# Side-chain swaps in a nanobody against a thioesterase superfamily protein

The target was a thioesterase superfamily protein from Candidatus Jorgensenbacteria.

Target sequence: MKVVVDGSDIDEYCHKNYKAYPRLFEPAQDAFMNERGIGFAAIEQLFGLRSPVKLMEVAYHQELREGDEVEITTEVSVGNTSITYYQAATKDGVVAAEMKLVVVLTTSEGPARIPDEIRAKLK

Starting nanobody, numbered sequentially along the chain: QVQLVESGGGLVQAGGSLKVSCAASGRTFSTYAFAWFRQAPGKEREFVSGITLLGLAFYADSVKGRFTISRDNTKNTVSLQMDSLKPEDTAVYYCAALHPGGGRIDYPEDMAYWGQGTQVTVSS

Every structure and outcome here was computed, and none has experimental support.

## The CDR2 loop and its neighbours

We began with L53K in the nanobody, and what we got was a decline in predicted binding. In the starting design, our incumbent, Leu53 made a backbone hydrogen bond to the target's Glu98. With lysine, the complex could not be modelled reliably. Lysine offers the same backbone, so that bond did not explain the result.

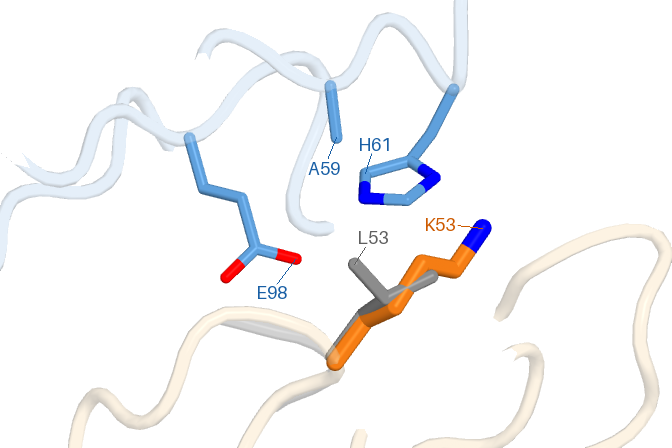
L53K, with the old side chain in gray, the new one in orange, and target Ala59, His61 and Glu98 in blue. The close-ups each come from a single predicted structure, whose polar contacts are dashed; the discussion ignores those that don't recur across predictions.

The combination of A33M, L53K and F58Y was worth a look, because it impaired predicted binding. Before the swaps, Ala33 had no stable contact and Phe58 rested against the target's Val95. Afterwards, no dependable placement emerged, so the added swaps had not rescued Lys53.

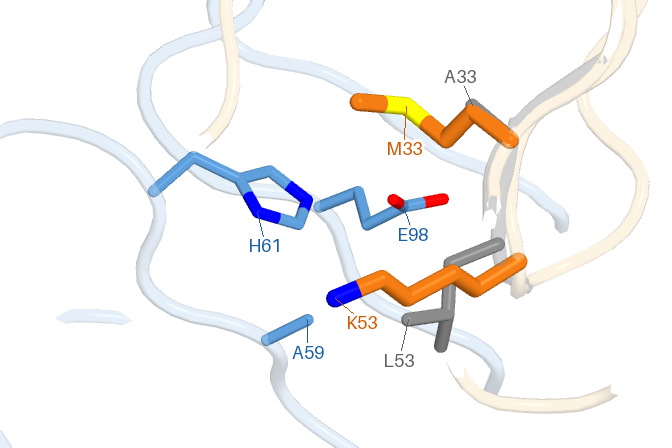
L53K and A33M, laid onto the earlier pose, with target Ala59, His61 and Glu98.

Our calculations indicated that G55R disfavored complex formation. Gly55 had grazed the target's Tyr86 and Glu98, while the arginine design found no convincing fit. Perhaps the loop needed glycine's small size or backbone freedom.

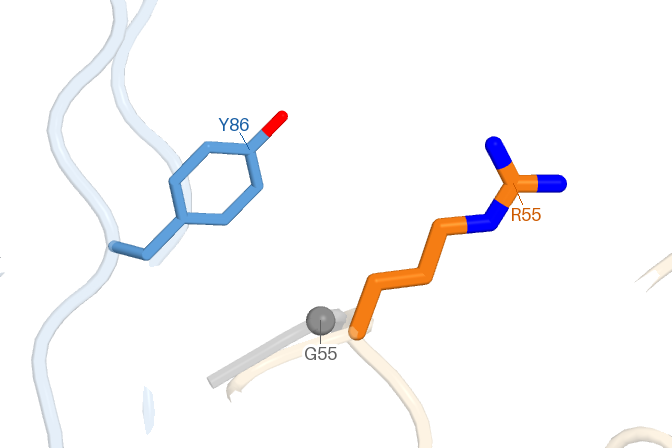
G55R beside target Tyr86.

For F58Y alone, the summary was no real change in predicted binding, and the incumbent stayed. Phenylalanine's firm contact with target Val95 became light touches on Ala88, Thr90 and Val95. The site appeared to tolerate the extra hydroxyl without rewarding it.

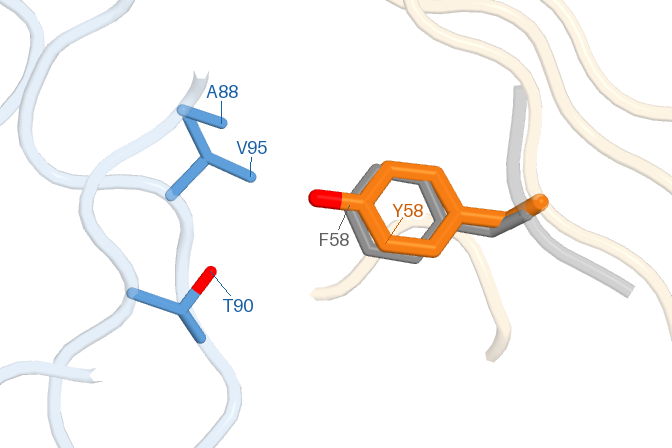
F58Y with target Ala88, Thr90 and Val95.

The consequence of L53A, L56Y and R104F together was weakened predicted binding. Leu56 had nestled against the target's Thr73, Glu75, Tyr86 and Ala88, and Arg104, in CDR3, against its Gly93 and Val94. The new design had no trustworthy pose. Tyrosine may have crowded leucine's site, but no single swap could be blamed.

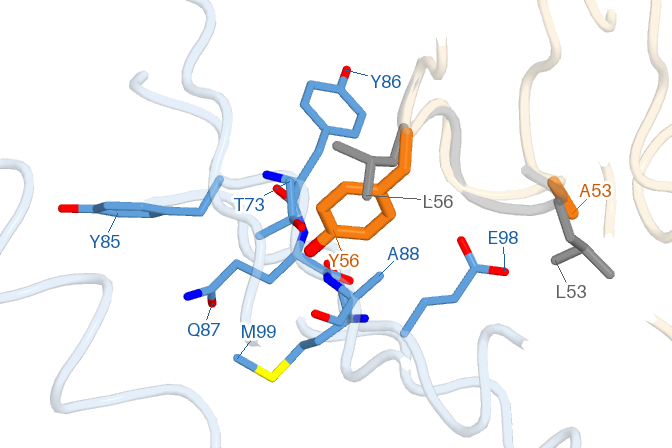
L56Y and L53A, laid onto the earlier pose, with target residues including Thr73, Tyr86, Ala88 and Glu98.

Next came L54Y, F58L and G103A, and what we got was a decline in modelled binding. Leu54 had bridged two target strands, touching Glu57, Val58 and Ala59 on one and Glu98, Met99 and Lys100 on the other, with a backbone hydrogen bond to Glu98. After the swaps, the nanobody's placement was uncertain. Tyrosine might have been too bulky there, though the accompanying swaps clouded that inference.

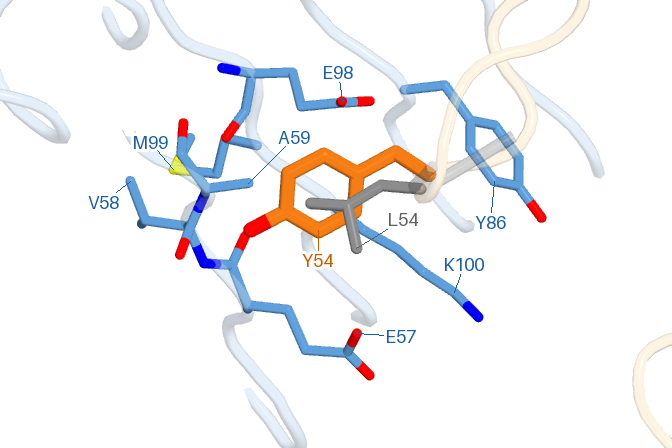
L54Y, laid onto the earlier pose, with target Glu57 to Ala59, Tyr86, and Glu98 to Lys100.

## CDR1 and CDR3 at the rim

T31D deserved a look, because it left predicted binding about where it was. Neither threonine nor aspartate held a lasting contact with the target, which probably explained why the added charge mattered little. The swap was not kept.

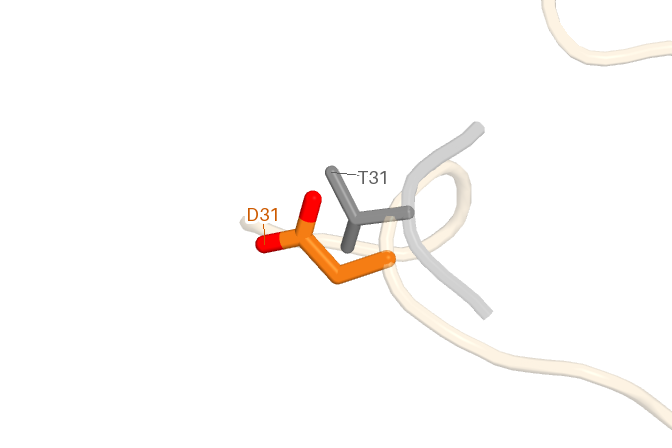
T31D, with no target residue close enough to be drawn.

Our calculations indicated that G103E disfavored the complex. Gly103 had just brushed the target's Val94, and with glutamate no reliable pose remained. A carboxylate beside a nonpolar side chain could have been costly, as could losing glycine's flexibility.

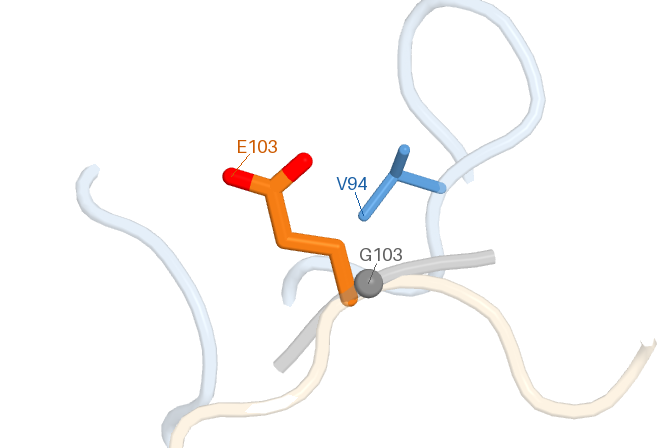
G103E near target Val94.

## CDR2 and CDR3 along the target's strands

For L53H, G55T and L56I together, the direction of predicted binding was downward. The original residues had met the target around Tyr86 and Glu98, but their replacements could not be placed with confidence. Threonine and isoleucine both branch close to the backbone and may have strained the loop, although the swaps were not tested separately.

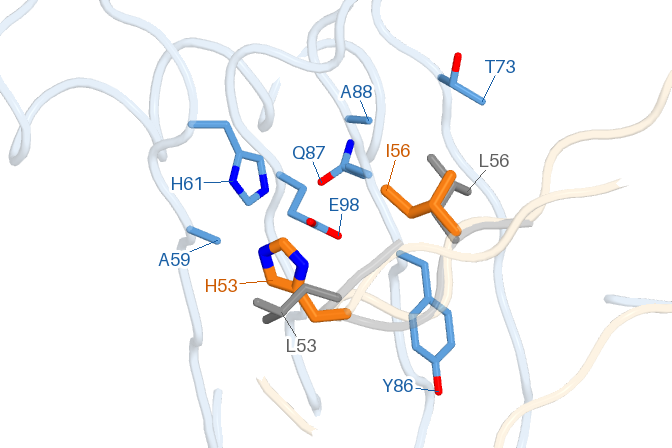
L56I and L53H, laid onto the earlier pose, with target residues including His61, Thr73, Tyr86 and Glu98.

The consequence of G103F was weaker computed binding, so the starting design remained the incumbent. Glycine's glancing contact with target Val94 again gave way to an uncertain pose. Since both a charged and an aromatic side chain had fared badly, limited room or loop geometry seemed a likelier cause than charge.

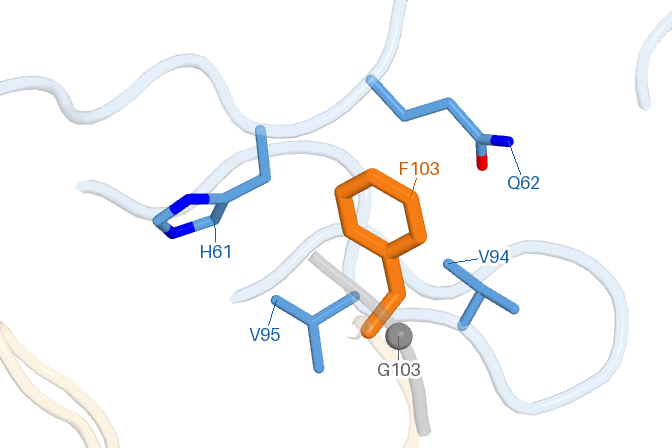
G103F with target His61, Gln62, Val94 and Val95.

Then came L53K, F58Y and G102R, and what we got was a large improvement in predicted binding. This design became the incumbent, carrying all three swaps forward. Lys53 kept the backbone hydrogen bond to target Glu98 and now leaned on Ala59. Tyr58 skimmed the target's Thr73, Ala88, Thr90 and Val95. Arg102 lightly touched target Val94, where glycine had made no steady contact.

CDR3 also gained contacts through unchanged residues: Pro100 settled against the target's His61, and Gly101 made a backbone hydrogen bond to its Gln62. Replacing a flexible glycine may have favored a loop shape that presented those neighbours to the target, though this comparison alone could not divide the credit.

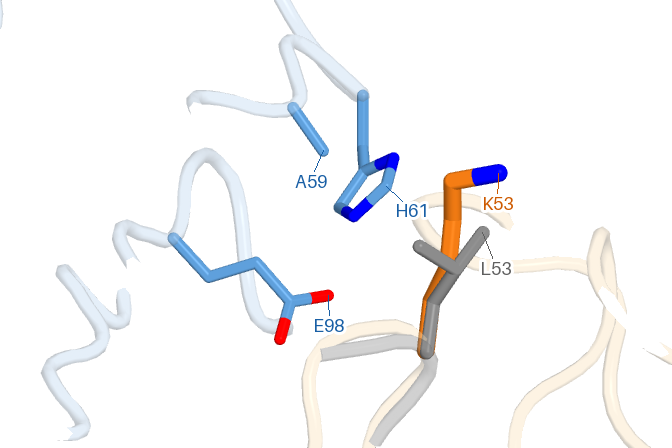
L53K with target Ala59, His61 and Glu98.

## Around the target's His61 and Gln62

A33M, made on this incumbent, was worth a look, because it improved predicted binding, and that design became the incumbent in turn. Alanine had made no lasting contact, whereas methionine's longer, flexible side chain reached the target's His61 and Val95, plausibly filling a gap. Lys53 also gained contact with target His61, and Leu56 with target Gln87.

This design differed from the earlier, unsuccessful A33M, L53K and F58Y combination only by G102R. In that background, then, G102R made the difference, perhaps through loop shape, since its own contact had been so light.

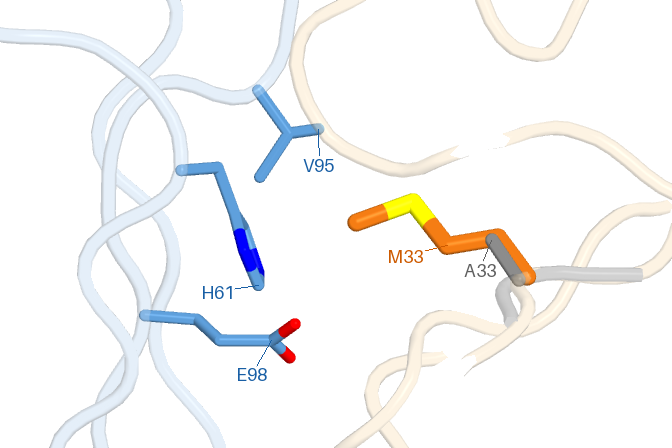
A33M with target His61, Val95 and Glu98.

Our calculations indicated that M33F was roughly neutral toward complex formation, so Met33 stayed. Phenylalanine retained the contacts with target His61 and Val95 and added Glu98. Either large nonpolar side chain seemed able to do the job, and the extra contact brought no clear benefit.

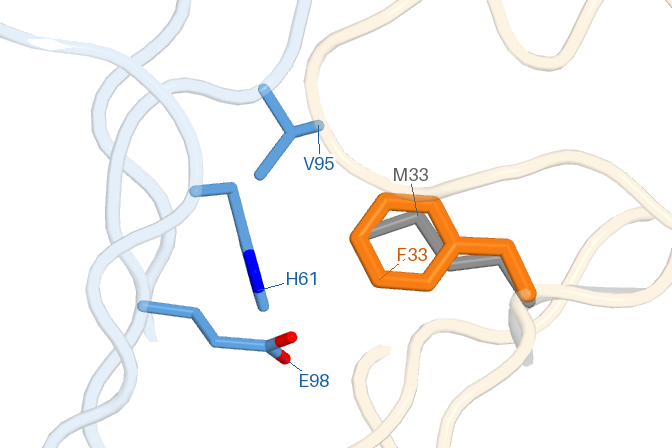
M33F with target His61, Val95 and Glu98.

For G101P, predicted binding went downward, and the incumbent stood. Proline lay against the target's His61 and Gln62, but glycine's backbone hydrogen bond to Gln62 was gone. Proline lacks a backbone NH and restricts loop shape, and either could have cost that bond. Elsewhere, Met33 lost its contact with target His61, and Leu54 with target Lys100.

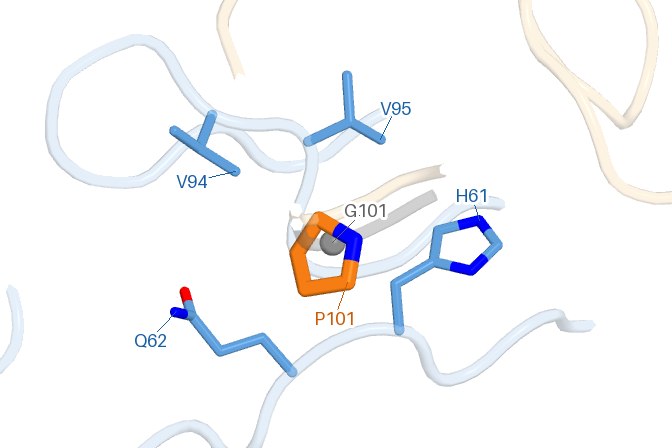
G101P with target His61, Gln62, Val94 and Val95.

## The tip of CDR2

The consequence of L54V was greatly weakened predicted binding. Where leucine had spanned two target strands and hydrogen-bonded to Glu98, valine held no steady contact. The whole pose shifted, separating Met33 from target His61 and breaking the bond between Gly101 and target Gln62. Valine is also nonpolar, but it is shorter and branches earlier, which suggested that reach and shape mattered here.

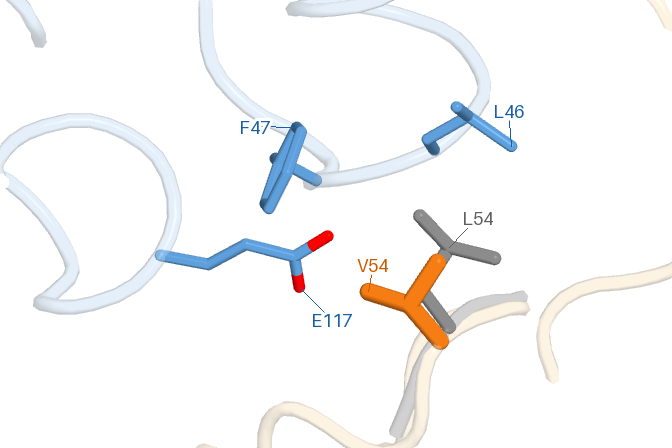
L54V, with the old binder laid onto the new pose, and target Leu46, Phe47 and Glu117.

## The whole interface

The best design overall carried A33M, L53K, F58Y and G102R. Its interface was modelled with confidence, and its predicted binding was far better than the starting nanobody's.

Final sequence: QVQLVESGGGLVQAGGSLKVSCAASGRTFSTYMFAWFRQAPGKEREFVSGITKLGLAYYADSVKGRFTISRDNTKNTVSLQMDSLKPEDTAVYYCAALHPGRGRIDYPEDMAYWGQGTQVTVSS

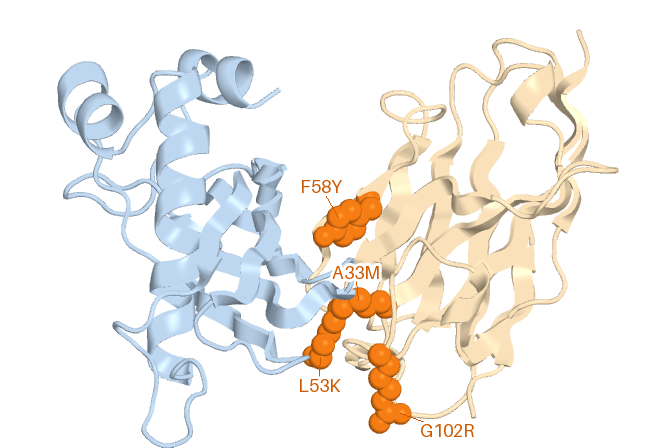
The final complex, with the target in pale blue, the nanobody in pale orange, and the side chains that differ from the start as orange spheres.

So what did this target want? Along its strands, the predictions favored a CDR2 anchored by Leu54, with Leu56 lying nearby and with Thr52 and the backbones of Lys53 and Leu54 hydrogen-bonding to target Glu98. Binder position 58 accepted phenylalanine or tyrosine, while Lys53 fared well only in designs that also had Tyr58 and Arg102.

Near the target's loops, the predictions favored a large nonpolar side chain at binder position 33, reaching target His61 and Val95. In CDR3 they favored arginine over glycine at 102, alongside the other retained swaps, with Pro100 against target His61, Gly101 bonded to target Gln62, and Arg104 against target Gly93 and Val94.

The swaps to avoid, by these predictions, were valine at binder position 54, arginine at 55, proline at 101, and glutamate or phenylalanine at 103.